The target is aspartate kinase from Synergistales.

Target sequence: MSKAADKPETFDGRAVDSVTCDRDVAKVAILGVPDVPGIAARLFSRLAERDIKVGMIIQSIMRGGVNDIAFLVRRDILGKAIEACREVAKEIGSQGVTFDAEIGRVTVTGPGVSERPEVPYRVFSTLAQEGINIDMISSTHESITCVVESSDVERAAQALRRCFLS

Starting nanobody, numbered sequentially along the chain: QVQLQESGGGLVQAGGSLRLSCAKSGRTGTIFAAGWFRQAPGKEREFVAAIIWYDGSTNYADSVKGRFTILRDKGMNTAYLQMNSLEPEDTAVYYCAAKVTDRGDPDEFDFWGQGTQVTVSS

Co-folded model of the target and the binder:
Amino acid sequence: MSKAADKPETFDGRAVDSVTCDRDVAKVAILGVPDVPGIAARLFSRLAERDIKVGMIIQSIMRGGVNDIAFLVRRDILGKAIEACREVAKEIGSQGVTFDAEIGRVTVTGPGVSERPEVPYRVFSTLAQEGINIDMISSTHESITCVVESSDVERAAQALRRCFLS
Amino acid sequence: QVQLQESGGGLVQAGGSLRLSCAKSGRTGTIFAAGWFRQAPGKEREFVAAIIWYDGSTNYADSVKGRFTILRDKGMNTAYLQMNSLEPEDTAVYYCAAKVTDRGDPDEFDFWGQGTQVTVSS
Repeated sequence: MSKAADKPETFDGRAVDSVTCDRDVAKVAILGVPDVPGIAARLFSRLAERDIKVGMIIQSIMRGGVNDIAFLVRRDILGKAIEACREVAKEIGSQGVTFDAEIGRVTVTGPGVSERPEVPYRVFSTLAQEGINIDMISSTHESITCVVESSDVERAAQALRRCFLS
Repeated sequence: QVQLQESGGGLVQAGGSLRLSCAKSGRTGTIFAAGWFRQAPGKEREFVAAIIWYDGSTNYADSVKGRFTILRDKGMNTAYLQMNSLEPEDTAVYYCAAKVTDRGDPDEFDFWGQGTQVTVSS
């Protein structure tokens, strides 16, 4: 019975090696950052001065000469990060600061992420079938990371494991 | 979204005390600050007190300093307003508010409760 080619012909390897999750993150965003050269360098140099480690930096392009910049921090430094961001926002003339401590991330890792065009589709389709909204997306040659509500993290991870690892 | 529900209002004699509660639900992990405002009939809504959720620092309107205390309960997602030495001029509908975006304006709050009546009789 050769139907159900659910697993396409491989390129001699697994498409996905692992699905992991991490709830020890929070998002901080600086809203309405002036769109001028060097502004991100000023922002992140001030965070570095305060020993604030950041991940998944995303800038949303907005009309009107401003951008929103968001990033993740470990939850235990969220208060420090908020305080630092409030100070920096005043210095650079941004429009405000917001944060979200009710998130987590789910990461799909494997060589198929970059080499198999159906892998990104299956990640997003699986989350959509579960009714899970995605807050932020990041990808590398080897991984796709989705930021979701913290209450959805385990369900997202389980669905993705069923999709790729069962 | 954040939902706010006030409770604890009522009728009290001048010099008395009340404690208002504001239960927060929904995406409470986005709350930067909680606040209390009040509005007497025919007047504009006015600031009463606020507390920064992550560090507990407080700010009060001059008219209530020393008499009112804003408190937070870390485990219950609840803010309180302890009102002591109440005066007839404190009669108003009291609203709980939450700020999720900090734009530097202490009066700029994003989400509001429905209000609870406080009446102080002479």

All structures and binding effects described here are computed predictions, not measurements.

Q: Sort Ile52Leu into one of three predicted bins: stronger binder, weaker binder, or no change.

A: Stronger binder, and it becomes the current lead. In the binder's CDR2, Ile52 has no steady target contact, while leucine grazes the target's Arg86. So light a touch explains little.

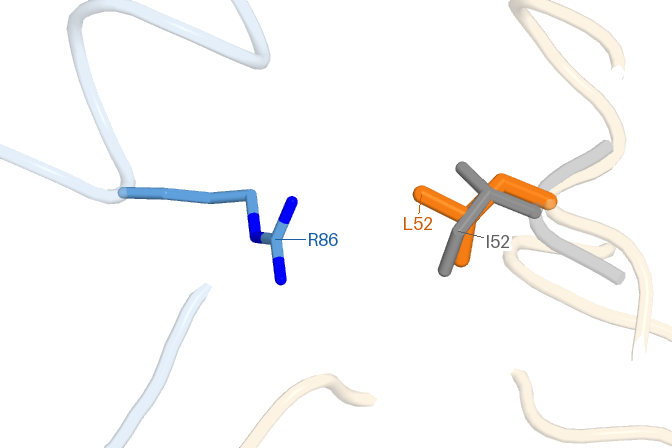
Ile52Leu beside target Arg86, with the old side chain gray, the new one orange and the target blue. In every panel, a dashed line is a polar contact in that particular model; the discussion ignores those that don't recur across predictions.

Q: Gly26Arg, Gly29Arg, Phe32Gly and Tyr54Phe together: keep or toss, by predicted binding?

A: Toss; it worsens greatly, and no reliable pose emerges. In the current lead, CDR1's Gly29 hydrogen-bonds to target Ala101 and Glu102, and Phe32 packs against target Ile82, Arg86 and Phe99. CDR2's Tyr54 hydrogen-bonds to target Glu83 and Arg86. Losing a ring and a hydroxyl could both hurt, but blame cannot be divided.

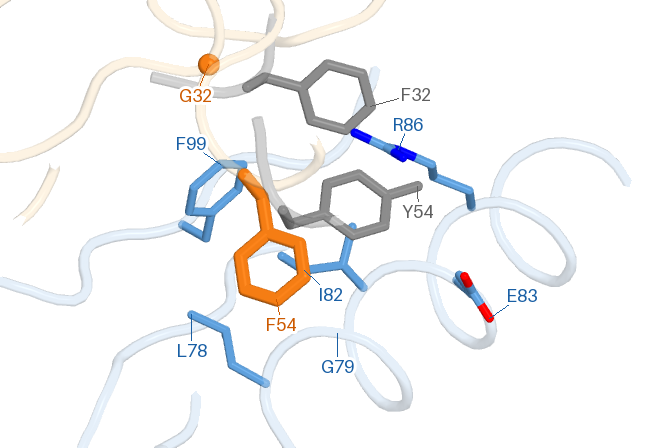
Tyr54Phe and Phe32Gly with target Ile82, Glu83, Arg86 and Phe99.

Q: Does Ala33Gly compromise predicted binding relative to the current lead?

A: No, it's an improvement, and it is carried forward. Neither residue at this CDR1 position touches the target steadily, so contacts do not explain the gain.

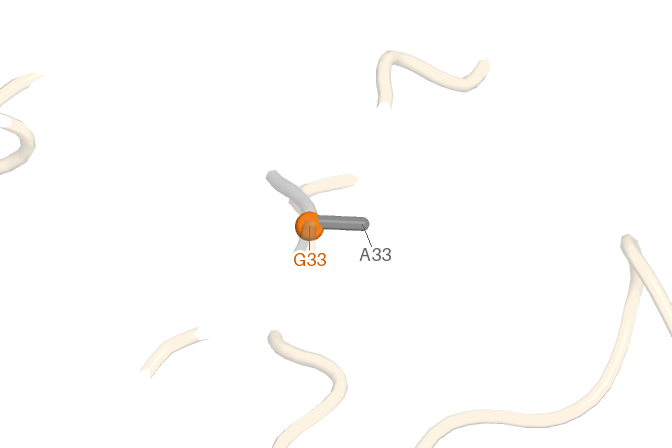
Ala33Gly, with no target residue close enough to draw.

Q: Label the Trp53Met, Thr101Val mutant as a predicted gain, loss, or neutral for binding.

A: Gain; both substitutions stay. CDR2 position 53 makes no steady contact either way. In CDR3, Thr101 rests on target Thr98, whereas valine packs against target Leu31 and Gly96, plausibly because a methyl suits that nonpolar patch better than a hydroxyl. Binder Thr30 and Tyr54 also reach target Phe99, while binder Arg27 and Thr28 lose contacts. Neither substitution earns sole credit.

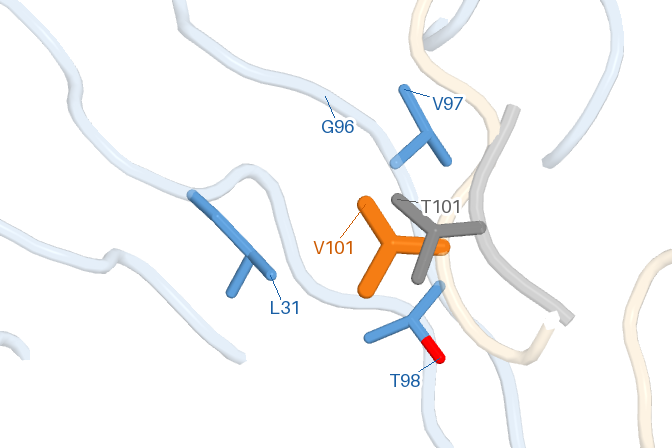
Thr101Val with target Leu31, Gly96, Val97 and Thr98.

Q: Say we introduce Phe32Met, Leu52Tyr, Tyr54Lys and Asp102Trp. Is the prediction gain, loss, or no real change in binding?

A: A large loss, with no dependable pose. The binder gives up both rings that pack on target Ile82 and Phe99, along with the salt bridge from CDR3's Asp102 to target Arg86. Lysine might also repel that arginine.

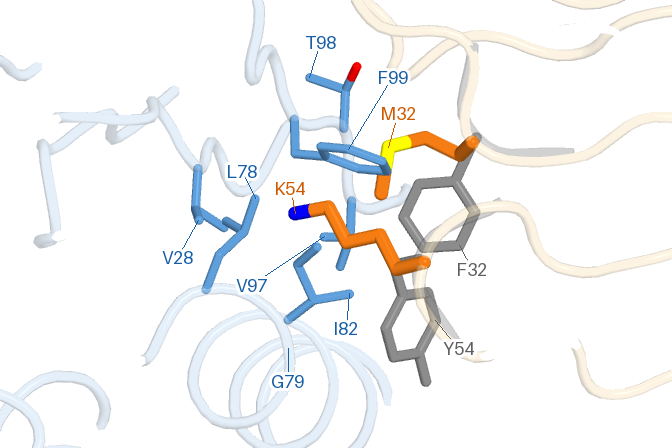
Phe32Met and Tyr54Lys laid onto the earlier design's pose, near target Ile82, Val97 and Phe99.

Q: Which predicted bin takes Phe32Ile: stronger binder, weaker binder, or no change?

A: Much weaker binder. The binder's Phe32 spans the target's helix (Ile82, Arg86) and strand (Val97, Thr98, Phe99). Isoleucine reaches only Phe99, and binder Tyr54 and Val101 lose packing too. This lone substitution suggests that hydrophobicity is not enough without the ring's reach and shape.

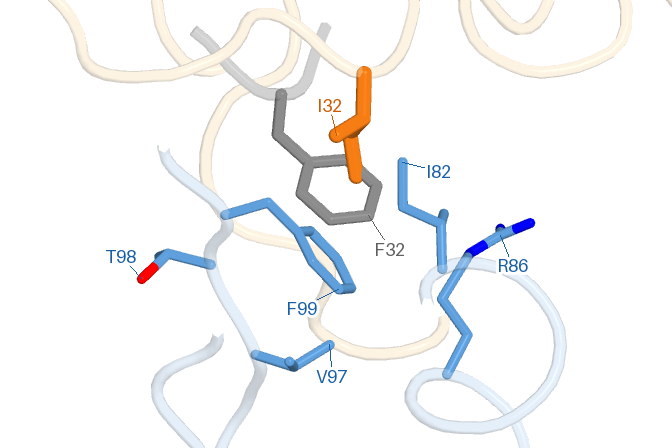
Phe32Ile with target Ile82, Arg86, Val97, Thr98 and Phe99.

Q: Leu52Ile: keep or toss, going by modelled binding?

A: Toss; it worsens. Restoring isoleucine removes the light touch on target Arg86. Binder Arg27 and Thr28 regain contacts, but binder Thr30 loses its hold on target Phe99 and Ala101. Leucine again comes out ahead, perhaps by influencing how the neighbouring loop sits.

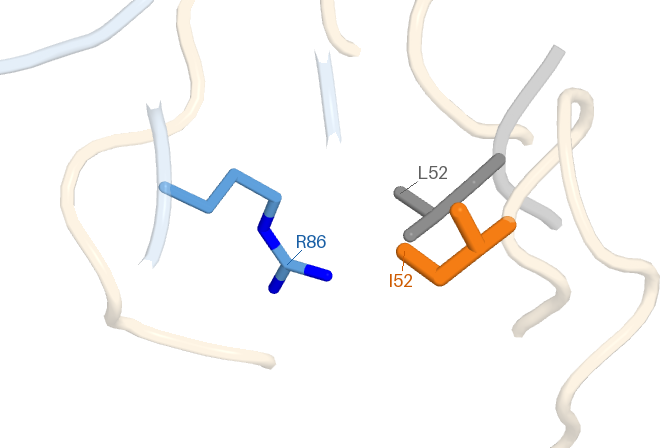
Leu52Ile beside target Arg86.

Q: Is combining Thr30Glu, Phe32Ile, Val101Asn and Asp102Leu expected to compromise binding?

A: Yes, severely, and the binder adopts a different pose. Its Glu30 has no steady contact, and Asn101 lacks valine's packing on target Leu31 and Gly96. Leu102 sits by target Ala101 and Glu102, without the salt bridge to Arg86. Phe32Ile is damaging alone, so the others' shares are unclear.

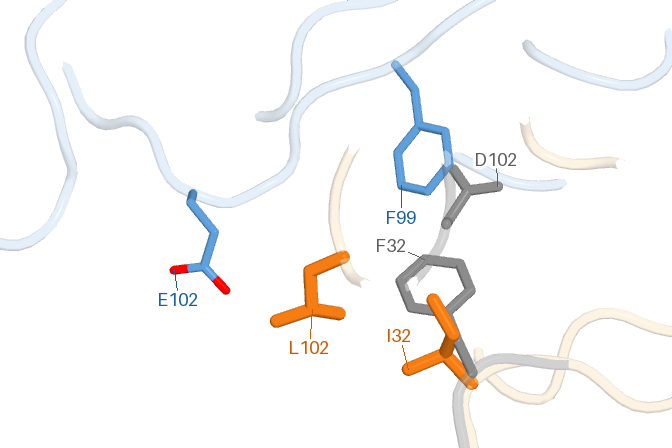
Phe32Ile and Asp102Leu near target Phe99 and Glu102, with the old binder laid onto the new pose.

Q: For predicted binding, label Thr30Ser with Asp55Asn as gain, loss, or neutral.

A: Gain, and this mutant becomes the current lead. CDR1's Ser30 keeps threonine's packing on target Phe99 and hydrogen bond to the Ala101 backbone, and adds a backbone-to-backbone bond with Phe99. CDR2's Asn55 brushes target Glu83, which the previously uninvolved aspartate might have repelled. Either substitution could be responsible.

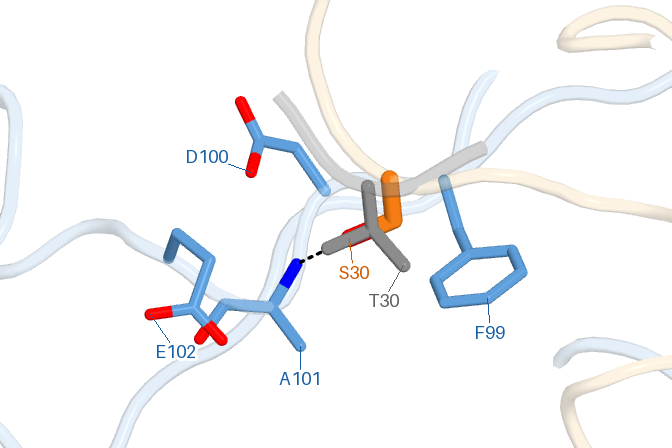
Thr30Ser with target Phe99, Asp100, Ala101 and Glu102.

Q: Say we build Val100Leu into the binder. Does the model give gain, loss, or no real change in binding?

A: No real change, so valine stays. Both residues at this CDR3 position hydrogen-bond to target Thr98 through their backbone, which may explain the tolerance. Binder framework residue Met76 newly packs on target Phe99, without evident benefit.

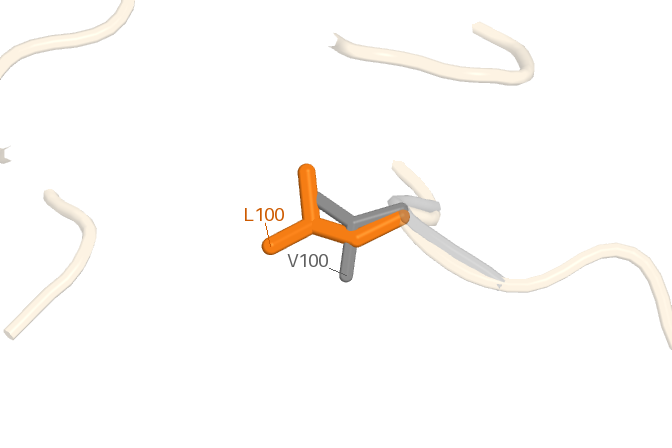
Val100Leu, with no target residue close enough to draw.

Q: Sort Ser30Phe with Asp102Leu by predicted binding: stronger, weaker, or no change.

A: Far weaker, and no convincing pose is found. Phenylalanine may crowd the spot where binder Ser30 bonds to the target's backbone, and leucine cannot form a salt bridge with target Arg86.

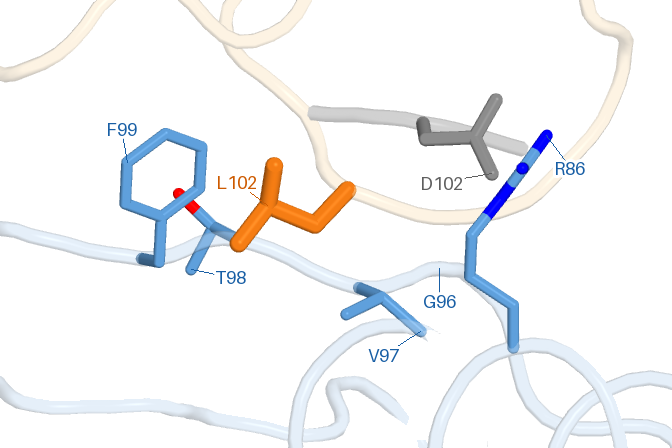
Asp102Leu laid onto the earlier design's pose, near target Arg86, Val97 and Thr98.

Q: Arg27Ala, Ser30Gly, Phe32Leu and Arg103His: keep or toss, on expected binding?

A: Toss; it worsens sharply. Ala27 loses a faint contact with target Glu149, and Gly30 retains only the backbone bond to target Phe99. Leu32 packs on target Ile82 and Phe99 but misses Arg86, Val97 and Thr98. A new hydrogen bond from CDR3's His103 to the backbone of target Gln95 evidently does not compensate.

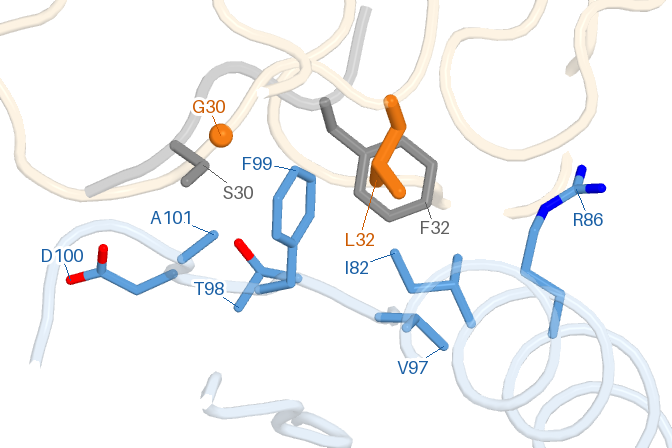
Phe32Leu and Ser30Gly with target Ile82, Arg86, Phe99 and Ala101.

Q: Do Thr28Gly, Lys99Arg, Val100Leu and Phe109Tyr together compromise modelled binding?

A: No, they improve it, and all are carried forward. CDR1's Gly28 grazes target Thr98. In CDR3, Leu100 keeps its backbone bond, Tyr109 makes no steady contact, and Arg99 approaches target Arg86, normally an unfavorable pairing. Binder Arg27 and Met76 gain packing on target Asn133 and Phe99, respectively. Val100Leu alone is neutral, and the contacts offer no clear explanation.

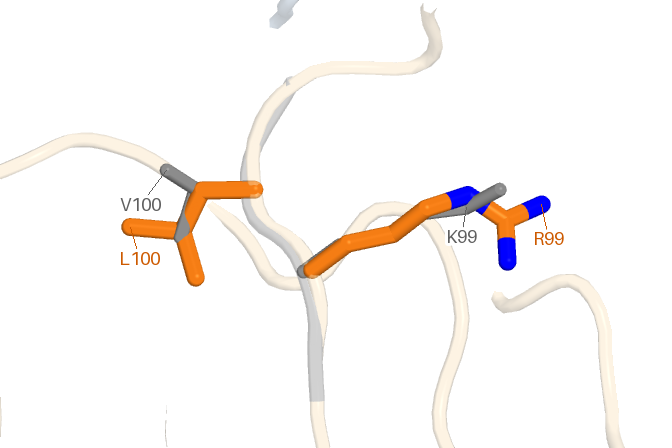
Val100Leu and Lys99Arg, with no target residue close enough to draw.

Q: Label Phe32Tyr with Tyr54Pro as a computed gain, loss, or neutral for binding.

A: A large loss. Tyr32 preserves phenylalanine's packing and adds a hydrogen bond to target Arg86. Pro54 still touches target Ile82 and Phe99 but gives up tyrosine's contacts with Gly79, Glu83 and Arg86. Proline, which also constrains the backbone, is the likelier cause, though it is not tested alone.

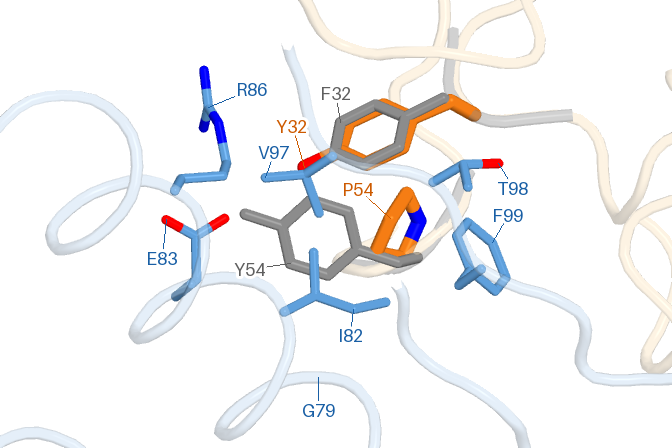
Phe32Tyr and Tyr54Pro with target Gly79, Ile82, Glu83, Arg86 and Phe99.

Q: Say we make Gly29Met and Asp102Leu. Should we expect gain, loss, or no real change in binding?

A: A large predicted loss. Met29 packs on target Thr98, where glycine only skims target Phe99 and Asp100. Leu102 keeps the backbone bond to target Val97 but trades the Arg86 salt bridge for packing. Binder Phe32 and Tyr54 also lose Arg86, suggesting that aspartate helps hold it in place.

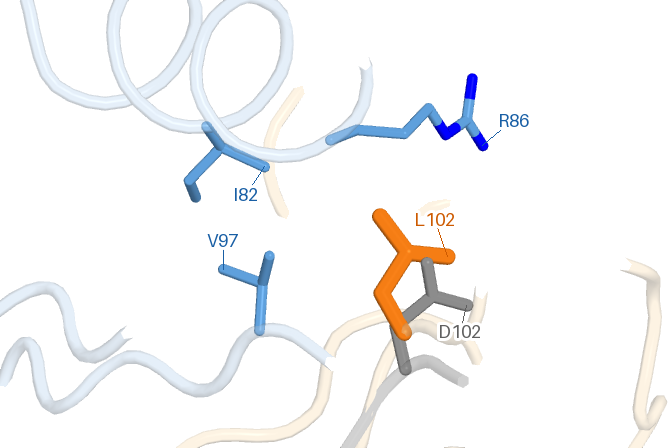
Asp102Leu with target Ile82, Arg86 and Val97.

Q: Sort Asp102Ile with Arg103Gln into a predicted bin: stronger binder, weaker binder, or no change.

A: Much weaker binder. Gln103 packs on target Gln95, which arginine only brushes. Ile102 keeps the backbone bond to target Val97 and lies against Arg86 without pairing with its charge. Every mutant lacking Asp102 fares badly, which points to the salt bridge, although each carries other substitutions.

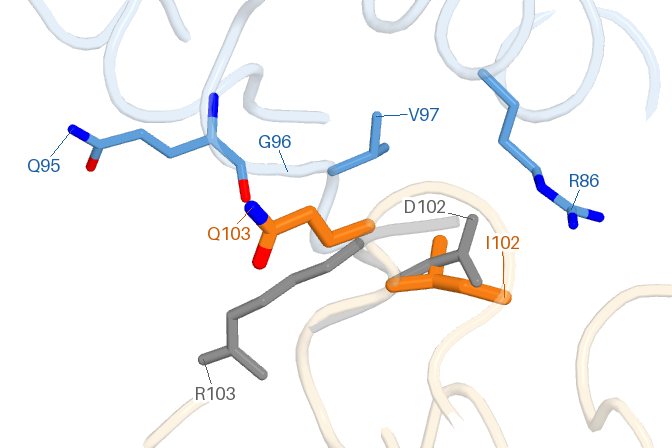
Asp102Ile and Arg103Gln with target Arg86, Gln95, Gly96 and Val97.

The best design carries Thr28Gly, Thr30Ser, Ala33Gly, Ile52Leu, Trp53Met, Asp55Asn, Lys99Arg, Val100Leu, Thr101Val and Phe109Tyr. Its interface is modelled with confidence, and it is predicted to bind far better than the starting nanobody.

Final sequence: QVQLQESGGGLVQAGGSLRLSCAKSGRGGSIFGAGWFRQAPGKEREFVAAILMYNGSTNYADSVKGRFTILRDKGMNTAYLQMNSLEPEDTAVYYCAARLVDRGDPDEYDFWGQGTQVTVSS

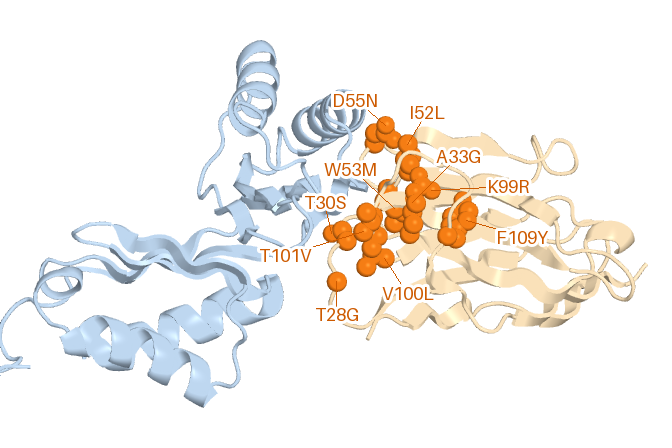
The final complex, with the target pale blue, the binder pale orange and side chains that differ from the start as orange spheres.

Against this target, the predictions favor aromatic rings at binder positions 32 and 54, covering the surface formed by target Ile82, Arg86 and Phe99. Phenylalanine at 32 has the most direct support, and tyrosine at 54 adds a hydrogen bond to Arg86. They also favor aspartate at binder 102 to pair with that arginine.

Along the target's strand, the favored design makes backbone hydrogen bonds from binder positions 30, 100 and 102 to target Phe99, Thr98 and Val97, respectively. It has a small polar serine at 30, tolerates valine or leucine at 100, and sets a nonpolar valine at 101 against target Leu31 and Gly96. Leucine is preferred to isoleucine at binder 52.

The predictions argue against an aliphatic side chain at binder 32. On evidence from combined substitutions only, they also discourage replacing Tyr54, making position 102 hydrophobic, or adding bulk at 29 or 30.